The target is the PpiC domain of a parvulin-like PPIase from Rickettsia felis: KEQIKVAHILVKSQKEANNIKTKLSKGGNFTKLAEESSLDKASASNGGVIGYILLNQPGQLVPEFEKKAFALKVNEVSTPVKTDFGWHIIKVLE

The starting design is an 85-residue minibinder: SDDDLVRDVAAAITRPLRRMMRNGEVRAALRQASRDFAETKLSGFGIEIDLRRANPEIARAFDRLRGSSRLIIRVLREVFRELFG

Predicted structure:
Amino acid sequence: KEQIKVAHILVKSQKEANNIKTKLSKGGNFTKLAEESSLDKASASNGGVIGYILLNQPGQLVPEFEKKAFALKVNEVSTPVKTDFGWHIIKVLE
Amino acid sequence: SDDDLVRDVAAAITRPLRRMMRNGEVRAALRQASRDFAETKLSGFGIEIDLRRANPEIARAFDRLRGSSRLIIRVLREVFRELFG
């Protein structure tokens, strides 16, 4: 089995997600941005960290999130990902 | 239909949650999550993950939604309505 450790920042709009991506590309702190901005309060207080997720396990996470996350390299931050929860900026930690 | 699936999955989650809520700390955490979810201060994304990890019966119920974020949101709304009105 393959697994990765992931974090994310969840916001309501693509505009917000783009702004966060821009701040990150300019050296912004992912942990602080997650704490300040993320709608996923379960992970936001811990710097956006979700934990480990498993590849190809049905129903583990929403498909759009899972597909993007497993395509990232360690320390890579995703382009914005749309789900019905909103817009995610995903980072792979391990 | 989606309505029938949502009702069935919500019931399948509510039952084990009621048993878990005999623990006062669990009940308090779920009530706070329900308020935060209703006020749009908390998305359902993290709630679904935490519930899956807490109980395999709940995880199997969520599997029936096949990762549909729309259906997950509807199910969570119904679960919290059943638990807390």

The site on the target includes strand residues H8, L10, I50 to I53, T83 and H88, helix residues P63 and F65, and three loop stretches: L39 to A42, G59 to V62, and D84 to F85. Every structure and binding effect here is computed, and none is measured.

Each step mutates the template, meaning the best design so far. Below, target residues are always marked as such, and all others belong to the binder.

## Step 1: K41G+S43A

Could K41G+S43A give the binder a tighter hold on the target? Both residues lie in helix 3, with unknown contacts because the starting design cannot be placed reliably.

No, the predicted hold is looser. The variant has no reliable placement either, so contacts cannot explain the loss.

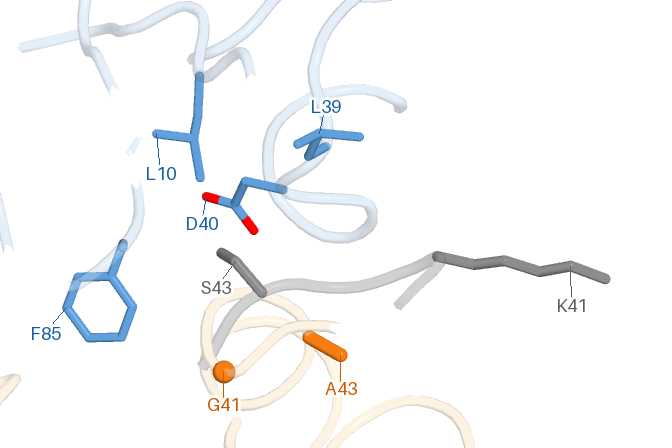
K41G+S43A, with old side chains in gray, new ones in orange, and target L10, L39, D40 and F85 in blue. Throughout, dashed lines are the polar contacts of just the one model drawn; the text goes by what most predictions agree on, which may be fewer bonds.

## Step 2: F45Y

Does F45Y tend to improve or spoil binding? It adds a hydroxyl to a helix 3 ring with no established partners.

It tends to spoil predicted binding. How the binder sits remains uncertain, leaving the cause open, and the starting design stays the template.

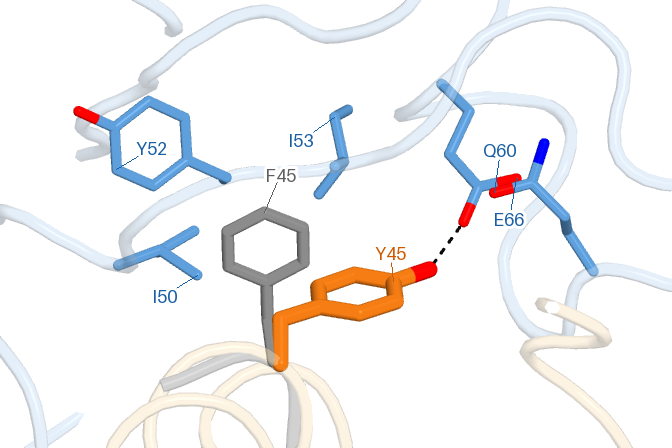
F45Y, with the old binder laid onto the new pose, and target I50, Y52, I53, Q60 and E66.

## Step 3: E48W

Does E48W improve complementarity at the interface? E48, also in helix 3, has no contacts that can be assigned.

Yes, modelled binding improves greatly, and E48W enters the template. The binder now takes a defined position, with W48 against target L61, V62 and F85. This hydrophobic patch probably suits a broad ring much better than a carboxylate, which is costly to bury.

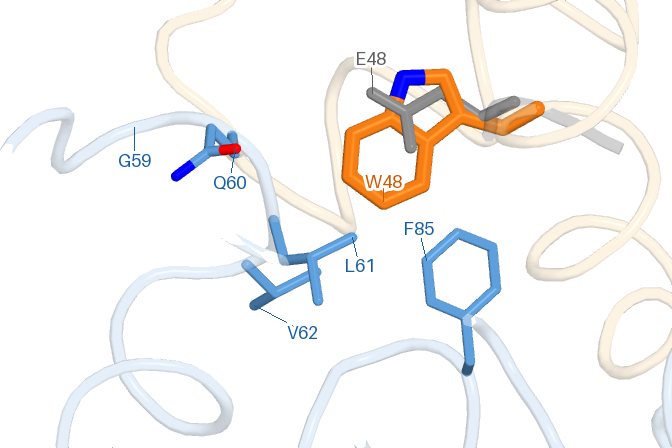
E48W with target G59, Q60, L61, V62 and F85.

## Step 4: R52Y+R53L

Is binding increased, decreased or unchanged by R52Y+R53L? In helix 3, R52 grazes target Q60, while R53 hydrogen-bonds to the backbone of target I50.

Predicted binding is sharply decreased, so both arginines stay. Y52 only brushes target P58, G59 and Q60, L53 finds no lasting partner, and W48 leaves target F85. Leucine's inability to replace the hydrogen bond may matter, though neither mutation is tested alone.

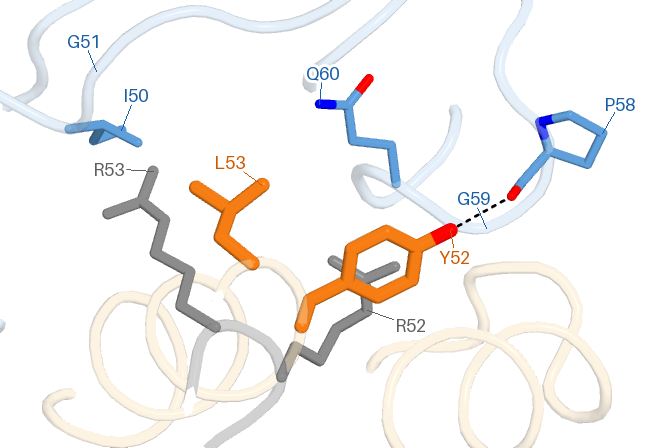
R52Y+R53L with target I50, G51, P58, G59 and Q60.

## Step 5: D36E+W48L

What does D36E+W48L do to affinity? D36, in helix 2, forms a salt bridge with target K41, and W48 covers target L61, V62 and F85.

It lowers predicted affinity, and the template stands. E36 touches target K41 without the salt bridge, and L48 reaches only target L61. Other contacts shift, some gained and some lost. Either the missing charge pair or the smaller hydrophobic surface could be responsible.

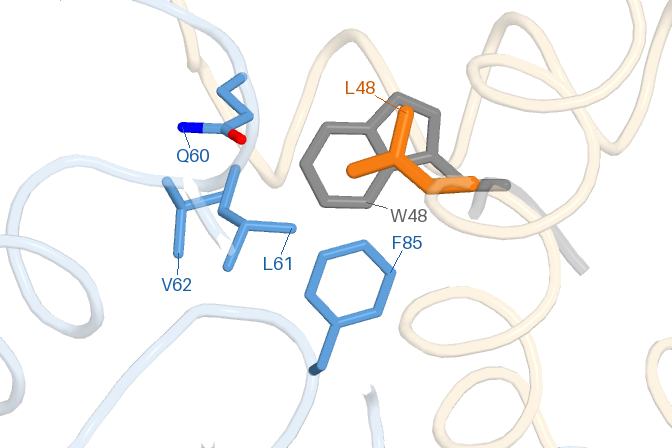
W48L with target Q60, L61, V62 and F85.

## Step 6: L42Y

What, briefly, is the binding consequence of L42Y? L42, in helix 3, rests against target L10, V11, K12, L39 and F85.

Essentially none is predicted, so leucine stays. Y42 meets target K12, L39, F85 and G86, apparently trading one bulky fit for another of similar worth.

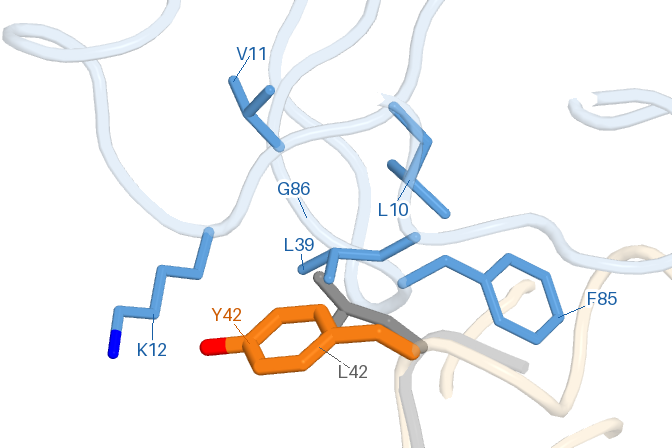
L42Y with target L10, V11, K12, L39, F85 and G86.

## Step 7: L42G

Could L42G tighten the binder's hold? It removes the side chain lying against target L10, V11, K12, L39 and F85.

Yes, the computed hold is far tighter, and L42G joins the template. G42 only skims target L10, L39, D40 and F85, and I49 loses its packing on target L61. Lost contacts do not themselves explain a gain, but a bulky residue here may keep helix 3 from seating comfortably.

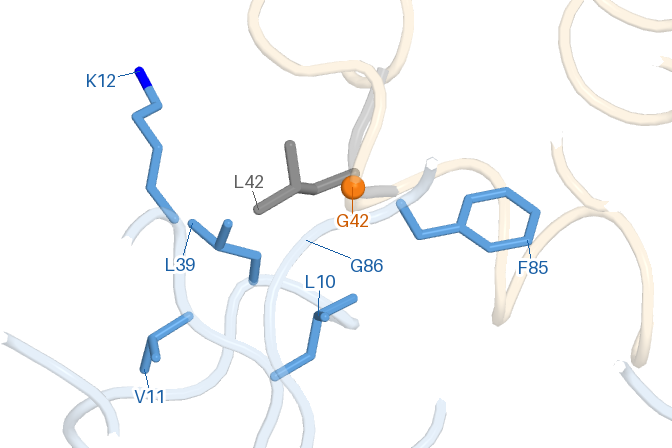
L42G with target L10, V11, K12, L39, F85 and G86.

## Step 8: W48Y+D50N

Is W48Y+D50N likely to help or harm binding? W48 now contacts target Q60, L61, V62 and F85, while D50, further along helix 3, just reaches target A42.

It is predicted to help, and both mutations are carried forward. Y48 packs against target L61 and hydrogen-bonds to its backbone, while N50 stays marginal. S43 and R52 gain bonds to the backbones of target L39 and G59, respectively. I49 regains target L61 as F45 loses it, and S69 leaves target V62. A smaller ring may let the helix settle differently, although removing the charge at position 50 could also contribute.

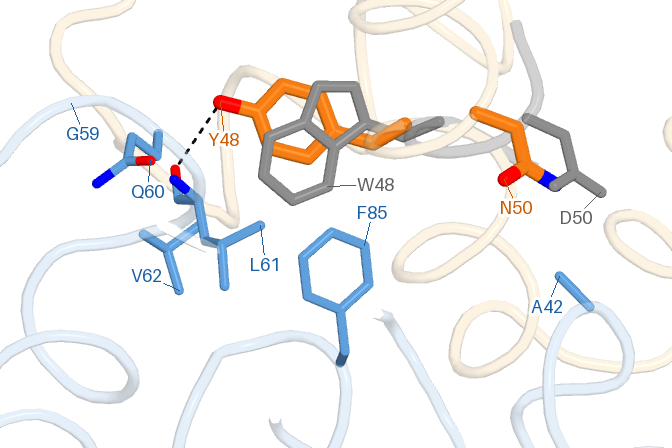
W48Y+D50N with target A42, G59 to V62, and F85.

## Step 9: S69T

Does S69T make the surfaces fit better? S69, in helix 5, sits against target D84 and F85 and hydrogen-bonds to the backbone of target D84.

No, modelled binding is about unchanged, and serine stays. T69 keeps those interactions, adds a bond to target D84 and reaches target V62 and T83. Y48 also picks up target V62. The extra methyl seems tolerated, but the added contacts bring no evident benefit.

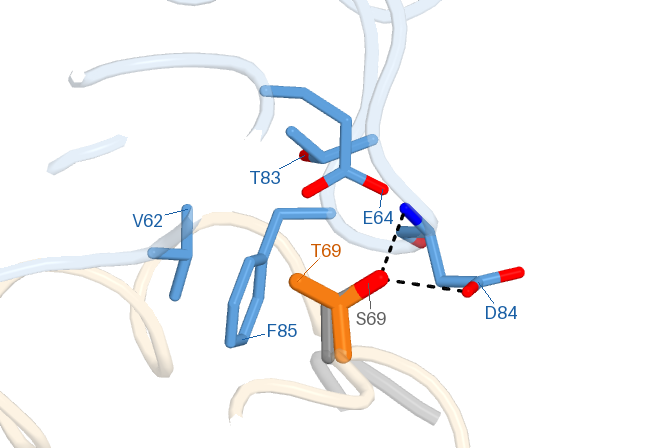
S69T with target V62, E64, T83, D84 and F85.

## Step 10: G67I

Does G67I increase binding, decrease it or leave it unchanged? G67 lies in a loop, lightly touching target L61, V62 and P63.

It decreases predicted binding and is dropped. I67 makes no persistent contact with the target. The loop may need a backbone shape that glycine adopts more easily than branched isoleucine.

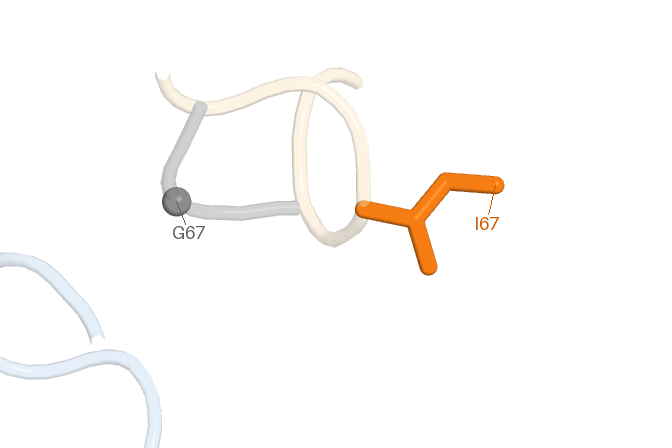
G67I, with the old binder laid onto the new pose and no target residue close enough to draw.

## Step 11: S43A

How does S43A affect affinity? S43 hydrogen-bonds to the backbone of target L39.

It leaves expected affinity about the same, and the template keeps serine. A43 only grazes target L39, D40 and K41, and Y48 loses its bond to target L61. Neither hydrogen bond appears essential.

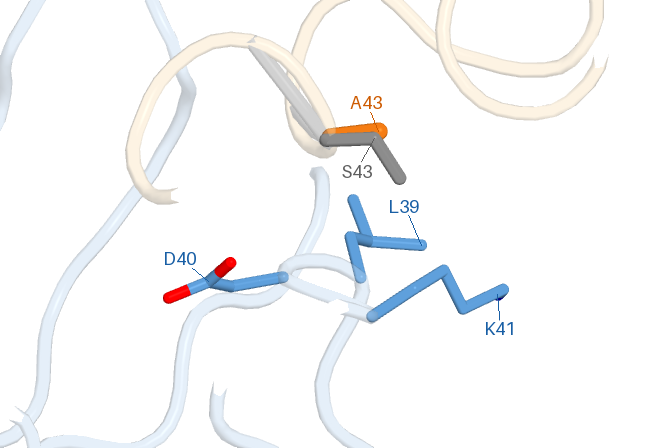
S43A with target L39, D40 and K41.

## Step 12: D63F+S69Q

What follows for binding from D63F+S69Q? D63, in helix 4, brushes target G59, while S69 bonds to the backbone of target D84 and also touches target F85.

Decline, by prediction, so neither is kept. F63 has no stable partner. Q69 retains serine's contacts, adds target V62 and T83, and bonds to target E64. These contacts do not explain the loss, which could come from either mutation.

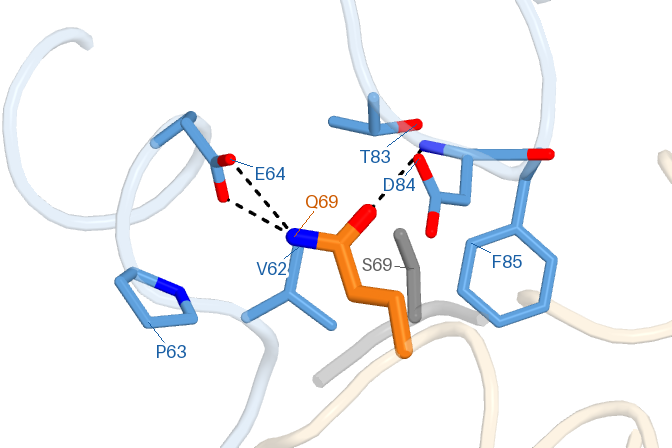
S69Q with target V62 to E64 and T83 to F85.

## Step 13: R66K

Could R66K strengthen the binder's grip? R66 is a loop residue in faint contact with target P63.

No, the predicted grip stays similar, and arginine remains. K66 touches target P63 just as lightly, so keeping the charge at this peripheral position probably disturbs little.

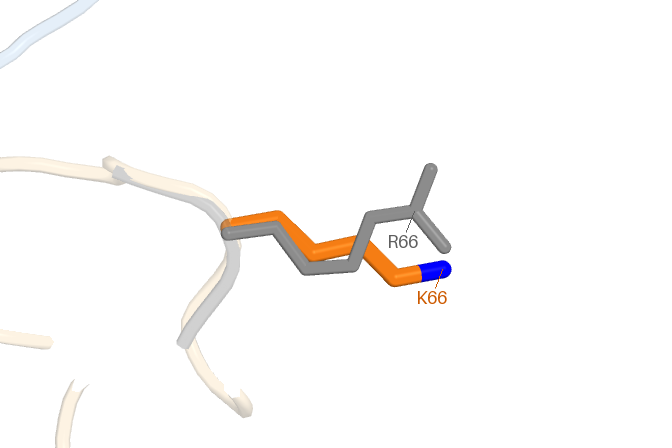
R66K, with no target residue near enough to draw.

## Step 14: F45K

Would F45K tend to improve binding or spoil it? In the current template, F45 nestles among target H8, I50, F65, F85 and H88.

It spoils predicted binding severely, so F45 stays. The variant can no longer be placed with confidence. This largely aromatic pocket likely needs a nonpolar ring and offers little compensation for burying lysine's charge.

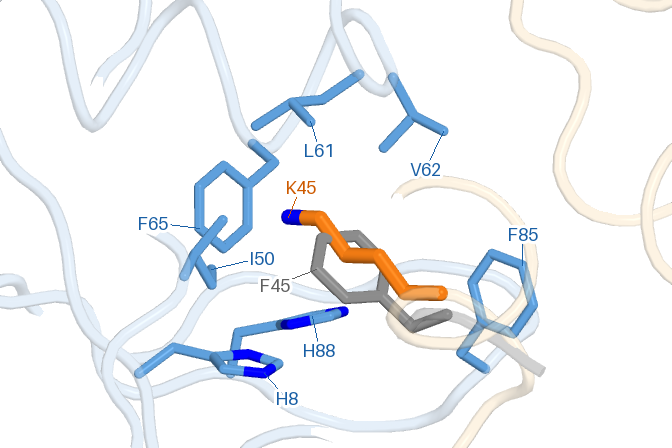
F45K, with the variant laid onto the earlier design's pose, and target H8, I50, L61, V62, F65, F85 and H88.

## Step 15: S43N+G44M

Does S43N+G44M improve the match between the surfaces? S43 bonds to the backbone of target L39, and its helix 3 neighbor G44 skims target F85.

No, computed binding worsens greatly, and the pair is discarded. N43 and M44 make only glancing contact with target L39 and F85, respectively. D36 loses target K41, and the binder's own K41 loses its bond to the backbone of target D84. Added bulk at either position may displace the helix.

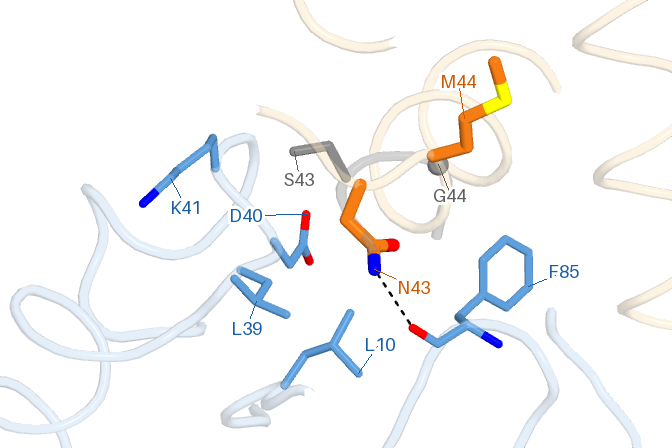
S43N+G44M with target L10, L39, D40, K41 and F85.

## Step 16: G42A+S43A

With G42A+S43A, is binding increased, decreased or unchanged? G42 lightly touches target L10, L39, D40 and F85, and S43 bonds to target L39.

Predicted binding is roughly unchanged, and the template stands. A42 rests on target L10 and L39, while A43 loses the hydrogen bond. Since S43A alone is neutral, position 42 seems to have room for a methyl group.

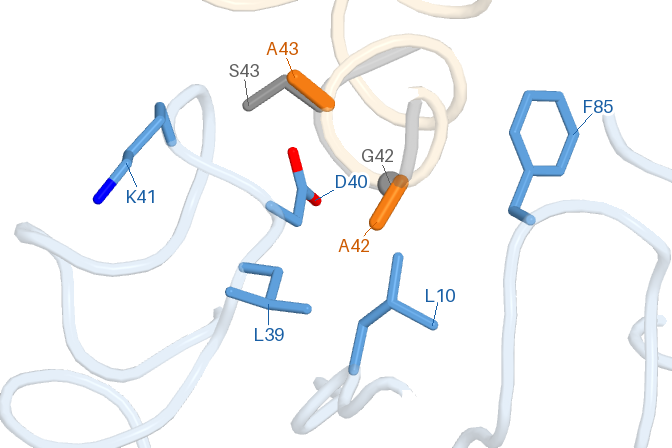
G42A+S43A with target L10, L39, D40, K41 and F85.

## Step 17: G44Y

What happens to affinity with G44Y? G44 makes only slight contact with target F85.

Modelled affinity falls steeply, so glycine stays. Y44 does pack against target F85, but its ring may obstruct the close approach of helix 3. Such crowding would also fit the result with M44 in step 15.

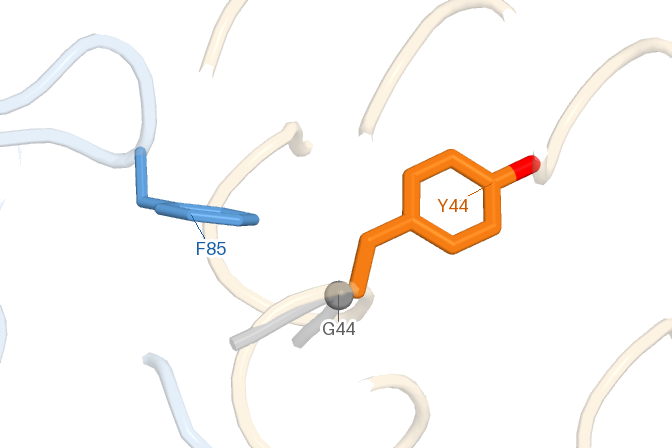
G44Y with target F85.

## Step 18: S69L

In short, what does S69L mean for binding? S69 lies against target D84 and F85, bonding to the backbone of the former.

A large predicted decline, and serine is retained. L69 contacts target V62, T83 and D84 but makes no hydrogen bond. Binder K41 and Y48 lose their bonds to the target backbone, and I72 leaves target F85. Serine, threonine and glutamine all bond to the backbone of target D84, so a bulkier residue that cannot do so probably unsettles this region.

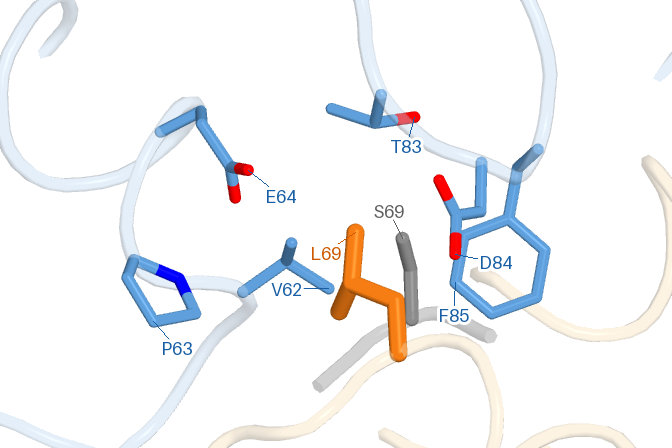
S69L with target V62 to E64 and T83 to F85.

## The resulting design

The best design carries L42G+E48Y+D50N. It has a confidently modelled interface and is predicted to bind far better than the start.

Its sequence is: SDDDLVRDVAAAITRPLRRMMRNGEVRAALRQASRDFAETKGSGFGIYINLRRANPEIARAFDRLRGSSRLIIRVLREVFRELFG

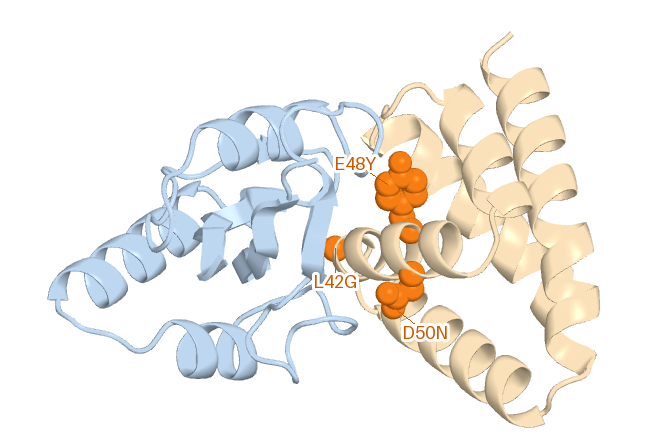
The whole final complex, with the target in pale blue, the binder in pale orange, and side chains that differ from the start as orange spheres.

The predictions favor an interface built on helix 3, with phenylalanine at 45 in the pocket of target H8, I50, F65, F85 and H88. They also favor an aromatic residue at 48 against target L61, with tyrosine alongside N50 the best combination tried. Nearby positions do best small: glycine or alanine at 42, serine or alanine at 43, and glycine at 44.

Around this core, polar side chains mostly engage the target's backbone. R52 bonds to target G59 and Q60, R53 to target I50 and Y52, and binder K41 to target D84, though none is tested alone. The backbone of G46 also bonds to target D40. In helix 5, serine or threonine at 69 suits target D84, while I72 and I73 cover target F85.

The predictions argue against lysine or tyrosine at 45, glutamate at 48, bulk at 42 or 44, isoleucine at 67, leucine at 69, and replacing R52 and R53 together. On this target, extra contacts alone are a poor guide to predicted binding, and leaving room can matter as much as filling it.